# Reading a nanobody interface with a DUF1330 protein

The target is a DUF1330 domain-containing protein from Bradyrhizobium: MIIFPFGFYVLDGKTPVYVGNDLEAQNTVRAWMEANPDQIRLGFDEVGPMQVLTVFQGSDHGASRSRMDQAPLLFETTISGAPDDLEARRRYNDYDAALGGHAELVGLANSRLS

The starting binder is a nanobody (VHH): EVQLVESGGGLVQPGGSLRLSCAASGFKFSWYSMSWVRQAPGKGLEWVATIYDGDDSTDYVDSVKGRFTISRDNAKKSLYLQMNSLRAEDTAVYYCAKHQTYEDYGFTFYRGQGTLVTVSS

Modelled complex:
């Protein structure tokens, strides 16, 4: 049985809910995410050739020992299809913070079109 | 497509050392945490070590702490596992694993074909 140093989560509304830290938990969360695509895709915008995508990740990859007492980083915004200096990835521990970050990156992408 | 190709396994005596390598392609390597997992004969997968994106901090399963070191070279898109003071219990197929959150809703544990480490007298 495999035990990860990080946990797996689902969403109840905007609230992450811990499932576990083993392979069974990982499989459970993967199945939940596949069944609930509208809940995991917080935002998607196309800005010319660029795409800004914000998702719920289902796992906490920021659970290093230096961050043990911090909330899990479960939301990620990416901008792709952009020049290398604009391609970015940002993580958040809060649903609404992730939406704010999404809007910020859309604004940045729009500023690079002109 | 994501590709992970492990190498560096072999036969070694107890107390010996090996360095495993993993060549990665098809994704922005430095953006993702990476792990080594292993599967001993007749057993399930065991997590061994993780190197986290961002600050490259590391975690290890207790049984390998002080003996194994995970590292990576983002320019070469390569992940490494330095294994020292090897024991018979370390005998396994070792897999390089990409942490598995995808922009396309998939959450999967992606791993290569593995490289065999045999620790035997």
């Amino acid at each position: 049985m495999i035990i990860f140093p990080f946990g797996f989560y689902v969403l109840d509304g905007k609230t992450p809910v811990y499932v576990g830290n083993d392979l069974e938990a990982q499989n459970t969360v993967r199945a939940w995410m596949e069944a609930n695509p509208d809940q995991i895709r917080l935002g998607f915008d196309e800005v010319g050739p660029m795409q800004v995508l914000t998702v719920f990740q289902g796992s906490d990859h920021g659970a290093s020992r230096s961050r043990m007492d911090q909330a899990p980083l479960l939301f990620e915004t990416t901008i792709s299809g952009a020049p290398d200096d604009l391609e970015a990835r940002r993580r958040y521990n809060d649903y609404d913070a992730a939406l704010g970050g999404h809007a910020e990156l859309v604004g940045l992408a729009n500023s690079r079109l002109s | 497509e994501v590709q992970l190709v492990e190498s560096g396994g072999g036969l070694v005596q107890p107390g010996g050392s090996l360095r495993l390598s993993c060549a990665a392609s098809g994704f922005k390597f430095s953006w993702y945490s990476m792990s080594w997992v292993r599967q001993a004969p007749g057993k399930g997968l065991e997590w061994v070590a993780t190197i986290y994106d961002g600050d490259d901090s590391t975690d290890y399963v207790d049984s390998v702490k002080g003996r194994f070191t995970i590292s990576r070279d983002n320019a070469k898109k390569s992940l490494y596992l330095q294994m020292n003071s090897l024991r018979a219990e370390d005998t396994a197929v070792y897999y390089c694993a990409k942490h598995q959150t995808y922009e396309d809703y998939g959450f999967t544990f992606y791993r290569g074909q593995g490289t065999l480490v045999t620790v035997s007298s």

Numbering runs sequentially along each chain, without an antibody scheme.

At the outset, the binder's CDR3 loop lies against target residues including Phe6, Phe8, His61 and the helical Gln26, Arg30 and Met33. Binder Trp31 in CDR1 rests on target Arg89, and Asp53 in CDR2 forms salt bridges with target Arg89 and Arg91. Framework Trp47 covers target Ile2 and Pro5.

All structures and outcomes here come from computational prediction, and none is confirmed by experiment. Each candidate mutates the parent sequence, meaning the best binder so far, and is compared with it.

## CDR3 along the target's helix and aromatic patch

Q: What does mutating phenylalanine 107 to tyrosine do?

A: Predicted binding is about the same. Tyr107 keeps target Gln26 and Arg30, adding a backbone hydrogen bond to the former, but leaves Phe8, Met33 and Ser59. The gains and losses may balance.

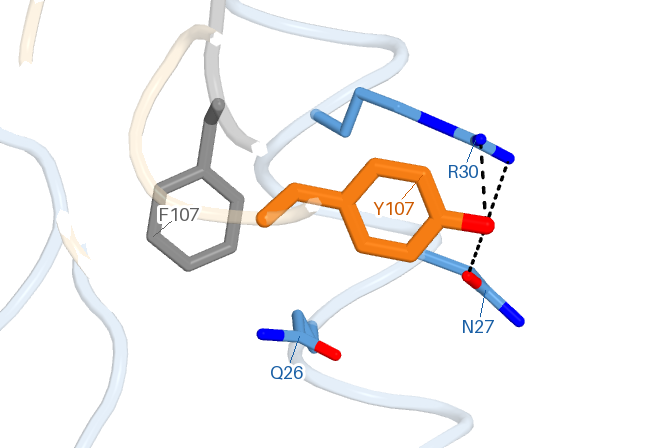
Phenylalanine 107 (gray, overlaid on the new pose) to tyrosine (orange), with target Gln26, Asn27 and Arg30 (blue). The close-ups each come from a single predicted structure, whose polar contacts are dashed; the text counts only contacts that most of the models share.

Q: How does histidine 99 to leucine fare?

A: The calculation has no clear preference. Leucine touches target Phe6 and His61 as histidine does, suggesting that the polar ring is dispensable.

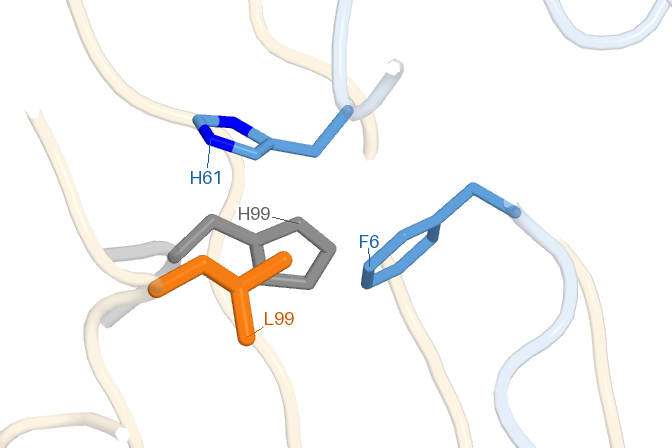
Histidine 99 to leucine, with target Phe6 and His61.

Q: What about histidine 99 to isoleucine?

A: This candidate also ranks level. The branched side chain keeps target Phe6 and trades His61 for Phe4.

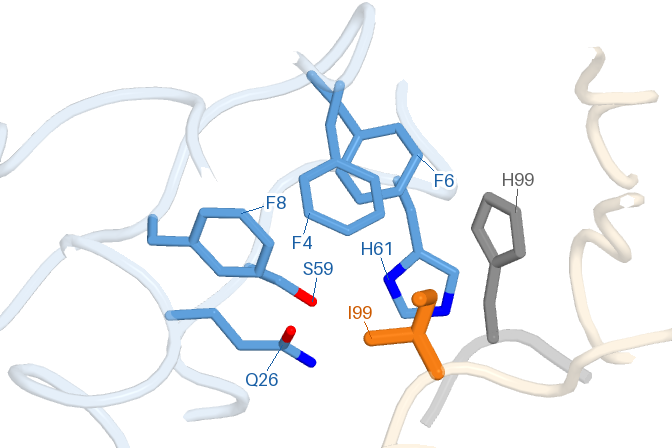
Histidine 99 to isoleucine, near target Phe4, Phe6 and His61.

Q: What follows from changing phenylalanine 107 to alanine?

A: Predicted binding hardly moves. Alanine gives up the ring's broad packing and only grazes target Arg30, while binder Tyr105 picks up target Glu34. The contacts do not explain why so much loss is tolerated.

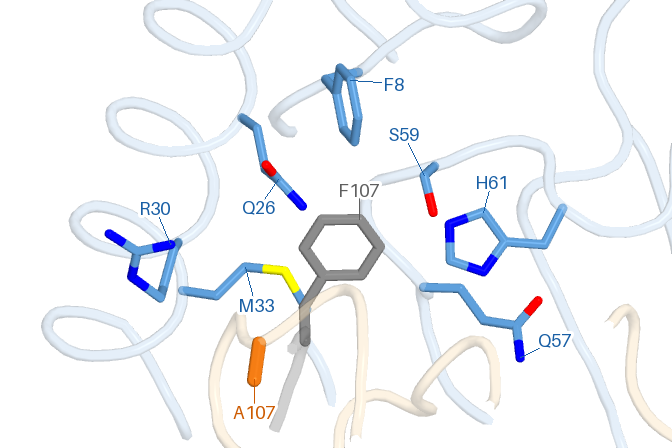
Phenylalanine 107 to alanine, with target Phe8, Gln26, Arg30 and Met33.

Q: How do threonine 101 to arginine and phenylalanine 107 to tyrosine fare together?

A: The pair is neither favored nor disfavored by the calculation. Position 101 exchanges packing against target Gln57 for a salt bridge with Glu76, but approaches the like charges of Arg89 and Arg91, which may offset the attraction. Tyr107 only brushes target Arg30.

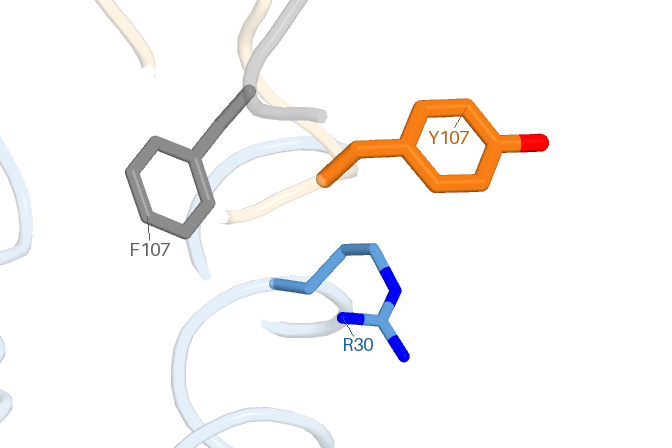
Phenylalanine 107 to tyrosine, overlaid beside target Arg30.

Q: What if histidine 99 to leucine accompanies phenylalanine 107 to tyrosine?

A: The prediction is essentially unchanged. Leu99 keeps target Phe6 without His61, and Tyr107 scarcely reaches target Gln26. New packing by binder Tyr105 and Thr108 may compensate.

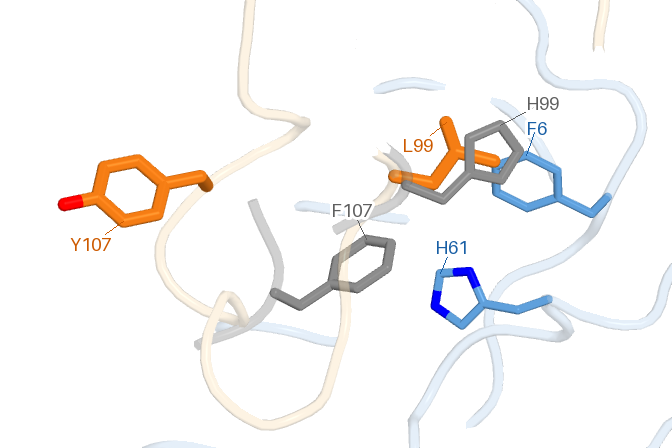
Histidine 99 to leucine and phenylalanine 107 to tyrosine, overlaid with target Phe6 and His61.

Q: What does tyrosine 105 to glutamate do?

A: It makes little computed difference. Tyrosine's contacts with target Ile40 and Arg41 give way to a glancing touch on Arg30. Binder Tyr102 now meets target Ile40, perhaps filling in.

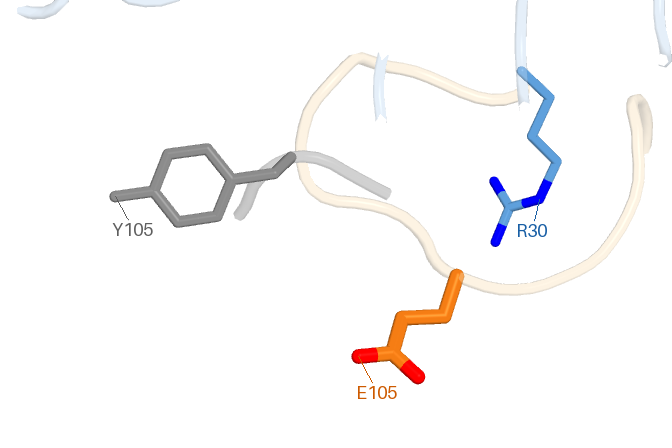
Tyrosine 105 to glutamate, overlaid beside target Arg30.

Q: How does histidine 99 to glutamate compare?

A: Predicted binding is similar, so the starting binder remains the parent sequence. Glu99 keeps target His61 and forms a salt bridge with Arg89 but leaves Phe6, possibly an even trade.

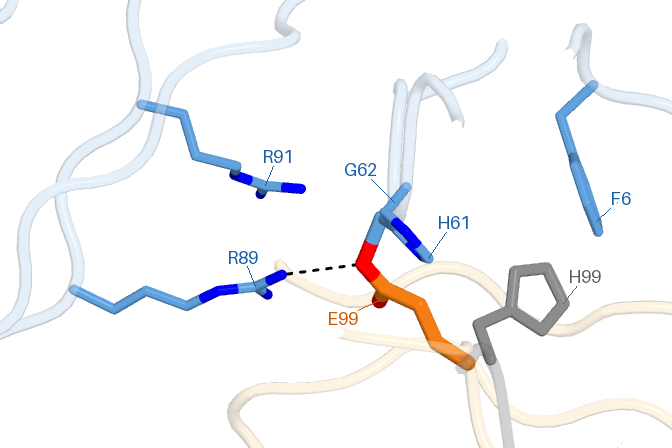
Histidine 99 to glutamate, with target Phe6, His61 and Arg89.

Q: What comes of combining threonine 101 to arginine, tyrosine 105 to arginine and phenylalanine 107 to tyrosine?

A: This candidate is predicted to bind more tightly, and all three mutations carry forward. Arg101 again pairs with target Glu76, while Arg105 and Tyr107 make no lasting contact. Binder Tyr52 gains target Phe6, and binder Tyr102 gains target Ile40 and Gln57. Because the other two mutations together are neutral, Arg105 appears to make the difference in this combination, though its own contacts cannot say why.

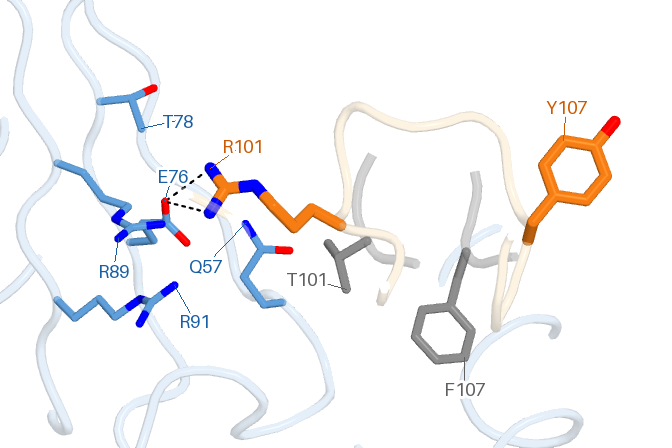
Threonine 101 to arginine and phenylalanine 107 to tyrosine, overlaid with target Gln57, Glu76, Arg89 and Arg91.

## CDR2 beside the target's arginine pair

Q: What is the effect of glycine 54 to leucine?

A: It is favored by the calculation and joins the parent sequence. Glycine hardly reaches target Arg89, whereas leucine rests against Gly62 and Arg91. Arginine has a hydrocarbon stem beneath its charged tip, which plausibly suits a nonpolar neighbor.

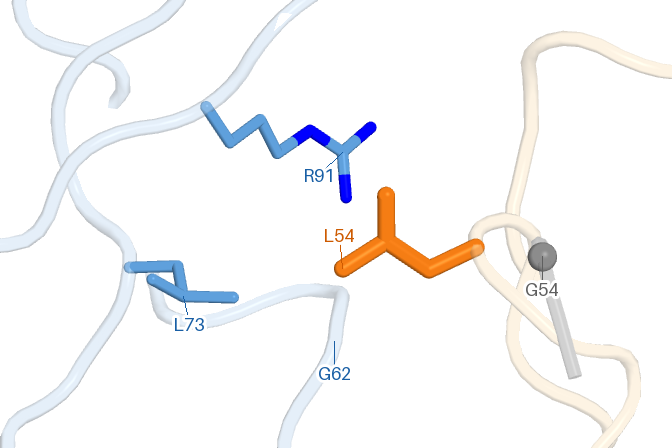
Glycine 54 to leucine, with target Gly62, Leu73 and Arg91.

## CDR3 around target Gln26 and Arg30

Q: How does glycine 106 to proline fare?

A: The candidate is predicted to bind more tightly, and proline stays. Glycine has no stable contact, and proline only skims target Glu34. However, binder Tyr107 now lies against target Arg30 and Met33, with a backbone hydrogen bond to Glu34. Proline restricts the backbone and may help position its neighbor.

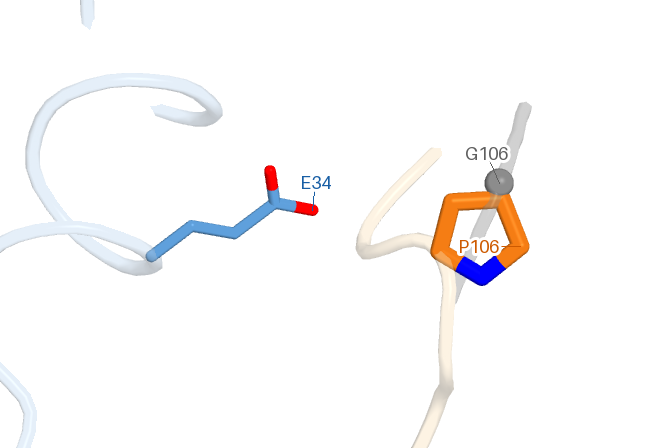
Glycine 106 to proline, beside target Glu34.

Q: What does phenylalanine 109 to tyrosine do?

A: It is disfavored by the calculation and dropped. Phenylalanine touches target Phe4, Phe6, Phe8 and Gln26, while tyrosine retains only Gln26. The added hydroxyl may be hard to accommodate among nonpolar rings.

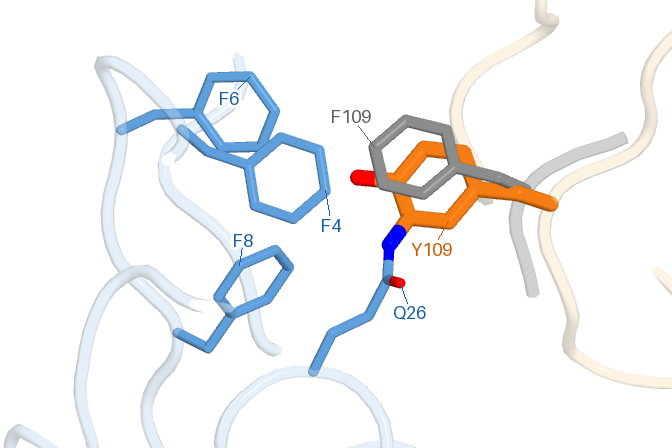
Phenylalanine 109 to tyrosine, with target Phe4, Phe6, Phe8 and Gln26.

Q: What about glutamine 100 to proline with phenylalanine 109 to leucine?

A: The calculation favors the pair, and both carry forward. Position 100 swaps a backbone hydrogen bond to target His61 for packing against Gln26. Leu109 keeps target Phe4, leaves Phe6 and Phe8, reaches Leu23 and makes a backbone hydrogen bond to Gln26. The loop may sit better against the helix, but neither mutation can be credited alone.

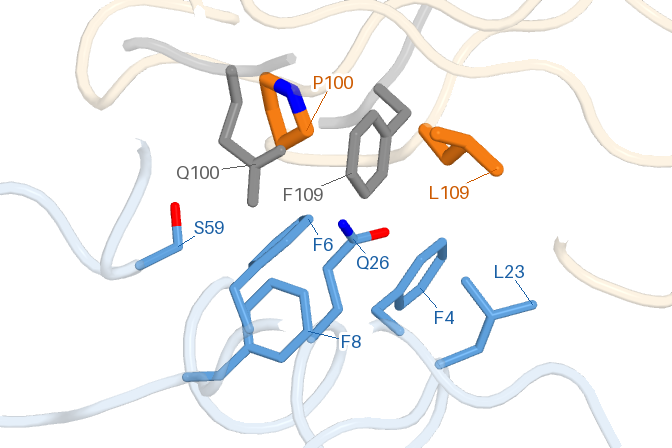
Glutamine 100 to proline and phenylalanine 109 to leucine, with target Phe4, Leu23 and Gln26.

Q: How does tyrosine 107 to serine compare?

A: It is predicted to bind far more weakly, so tyrosine stays. The ring spans target Gln26, Val29, Arg30, Met33 and Gly58, with a hydrogen bond to Ser59, whereas serine holds only Arg30. Since alanine is tolerated here in the starting binder, dependence on the ring seems to arise with the remodelled loop.

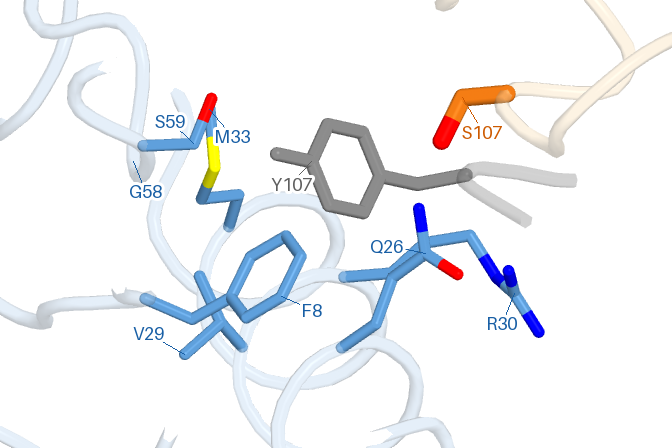
Tyrosine 107 to serine, with target Gln26, Val29, Arg30, Met33 and Ser59.

Q: What does histidine 99 to glutamate do in this parent sequence?

A: Predicted binding stays level, and histidine is retained. Both residues touch target Phe4, Phe6 and His61, and glutamate forms no salt bridge this time.

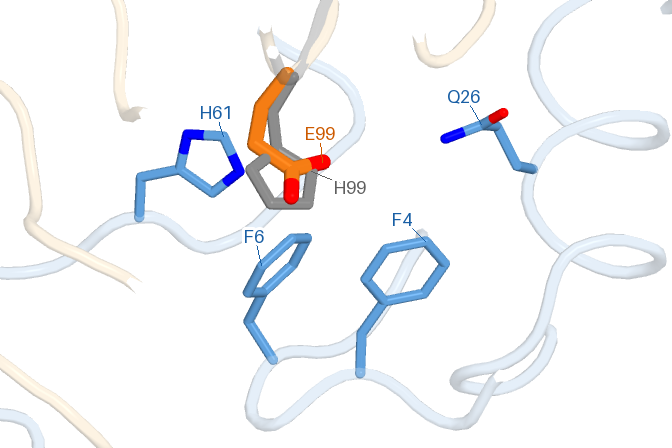
Histidine 99 to glutamate, with target Phe4, Phe6 and His61.

Q: What follows from arginine 101 to aspartate plus tyrosine 107 to tryptophan?

A: The calculation disfavors the pair, and neither is kept. Asp101 hydrogen bonds to target Gln57, but the Glu76 salt bridge is gone. Trp107 packs broadly, yet lacks tyrosine's hydrogen bond to target Ser59. Either mutation, or both, could be responsible.

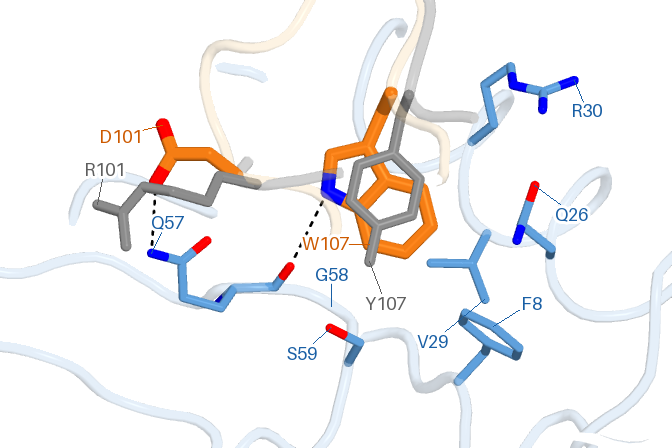
Arginine 101 to aspartate and tyrosine 107 to tryptophan, with target Phe8, Arg30, Gln57 and Ser59.

Q: How does leucine 109 to valine fare?

A: This candidate is predicted to bind more weakly and is set aside. Valine keeps target Phe4 and the backbone bond to Gln26 but misses Leu23, and binder Ser33, Tyr52 and Asp59 each lose some packing. The shorter side chain may shift how the binder sits.

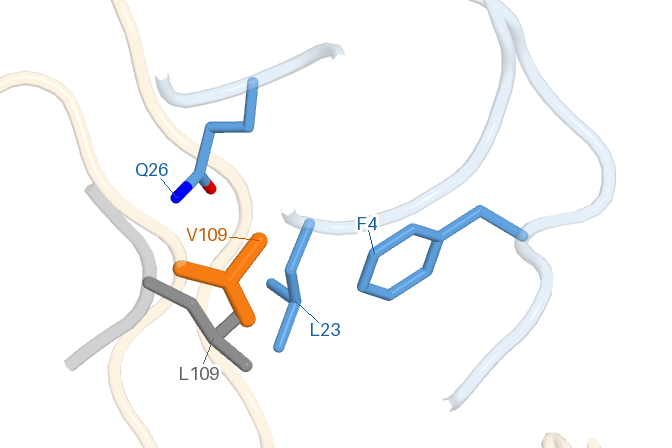
Leucine 109 to valine, with target Phe4, Leu23 and Gln26.

## CDR1 near target His61 and Arg89

Q: What does serine 33 to arginine do?

A: It is favored by the calculation and enters the parent sequence. Serine contacts only target His61. Arginine preserves that packing and hydrogen bond, reaches target Phe6, and adds hydrogen bonds to Ser59 and the Asp60 backbone. Its length and multiple donors probably suit the oxygen atoms along this loop.

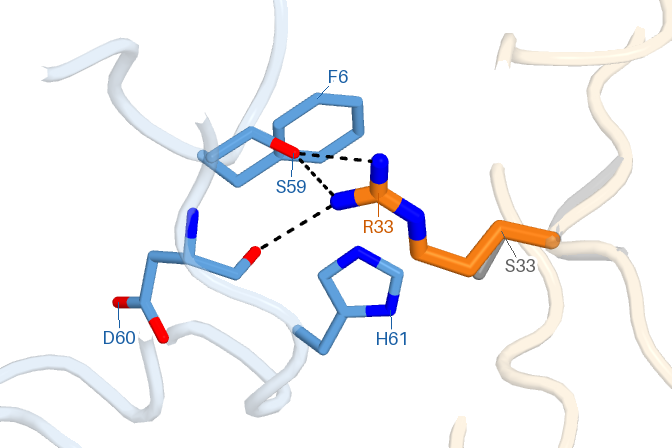
Serine 33 to arginine, with target Phe6, Ser59, Asp60 and His61.

Q: What is the effect of tryptophan 31 to lysine?

A: Predicted binding is about equal, and tryptophan stays. Its ring lies against target Thr78 and Arg89, whereas lysine merely brushes Arg89. The contacts leave this tolerance unexplained.

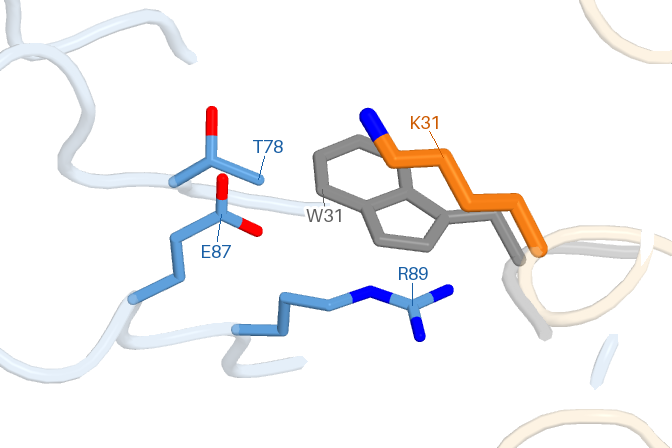
Tryptophan 31 to lysine, with target Thr78, Glu87 and Arg89.

## The whole interface

The best candidate carries Arg33, Leu54, Pro100, Arg101, Arg105, Pro106, Tyr107 and Leu109. It is predicted to bind far more tightly than the starting binder, with a confidently modelled interface.

Its sequence is: EVQLVESGGGLVQPGGSLRLSCAASGFKFSWYRMSWVRQAPGKGLEWVATIYDLDDSTDYVDSVKGRFTISRDNAKKSLYLQMNSLRAEDTAVYYCAKHPRYEDRPYTLYRGQGTLVTVSS

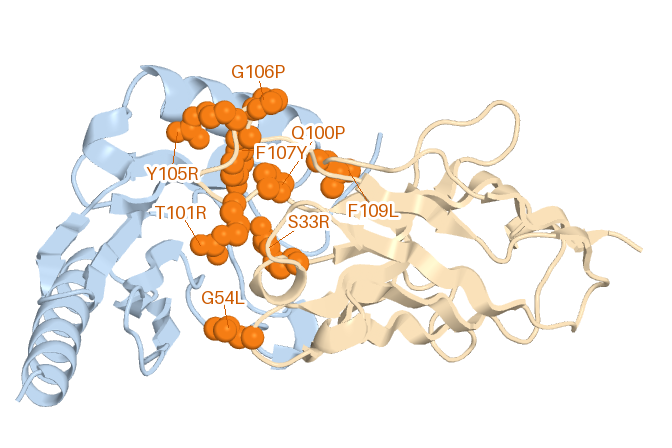
The final complex, with the target pale blue, the binder pale orange and side chains that differ from the start as orange spheres.

Against this target, the predictions favor a CDR3 fitted to the helix bearing Gln26 through Met33. That means tyrosine at binder position 107, combining broad packing with a hydrogen bond to target Ser59, and nonpolar leucine at 109 beside target Phe4. Prolines at binder positions 100 and 106 may hold this shape, although Pro100 and Leu109 are favored only as a pair. Binder Arg101 reaches target Glu76, but shows a gain only in a combination that includes Arg105.

Outside CDR3, the predictions favor a long hydrogen bond donor at 33, facing target Ser59 through His61, and leucine at 54 against the target arginines that pair with binder Asp53. Binder Tyr52 covers target Phe6 and the His61 loop, while framework Val37, Leu45 and Trp47 gather around target Ile2, though none of these is varied. Binder positions 31 and 99 tolerate the substitutions tried.

With the loop remodelled, the calculations argue most strongly against serine at 107. They also disfavor tyrosine or valine at 109, and aspartate at 101 combined with tryptophan at 107.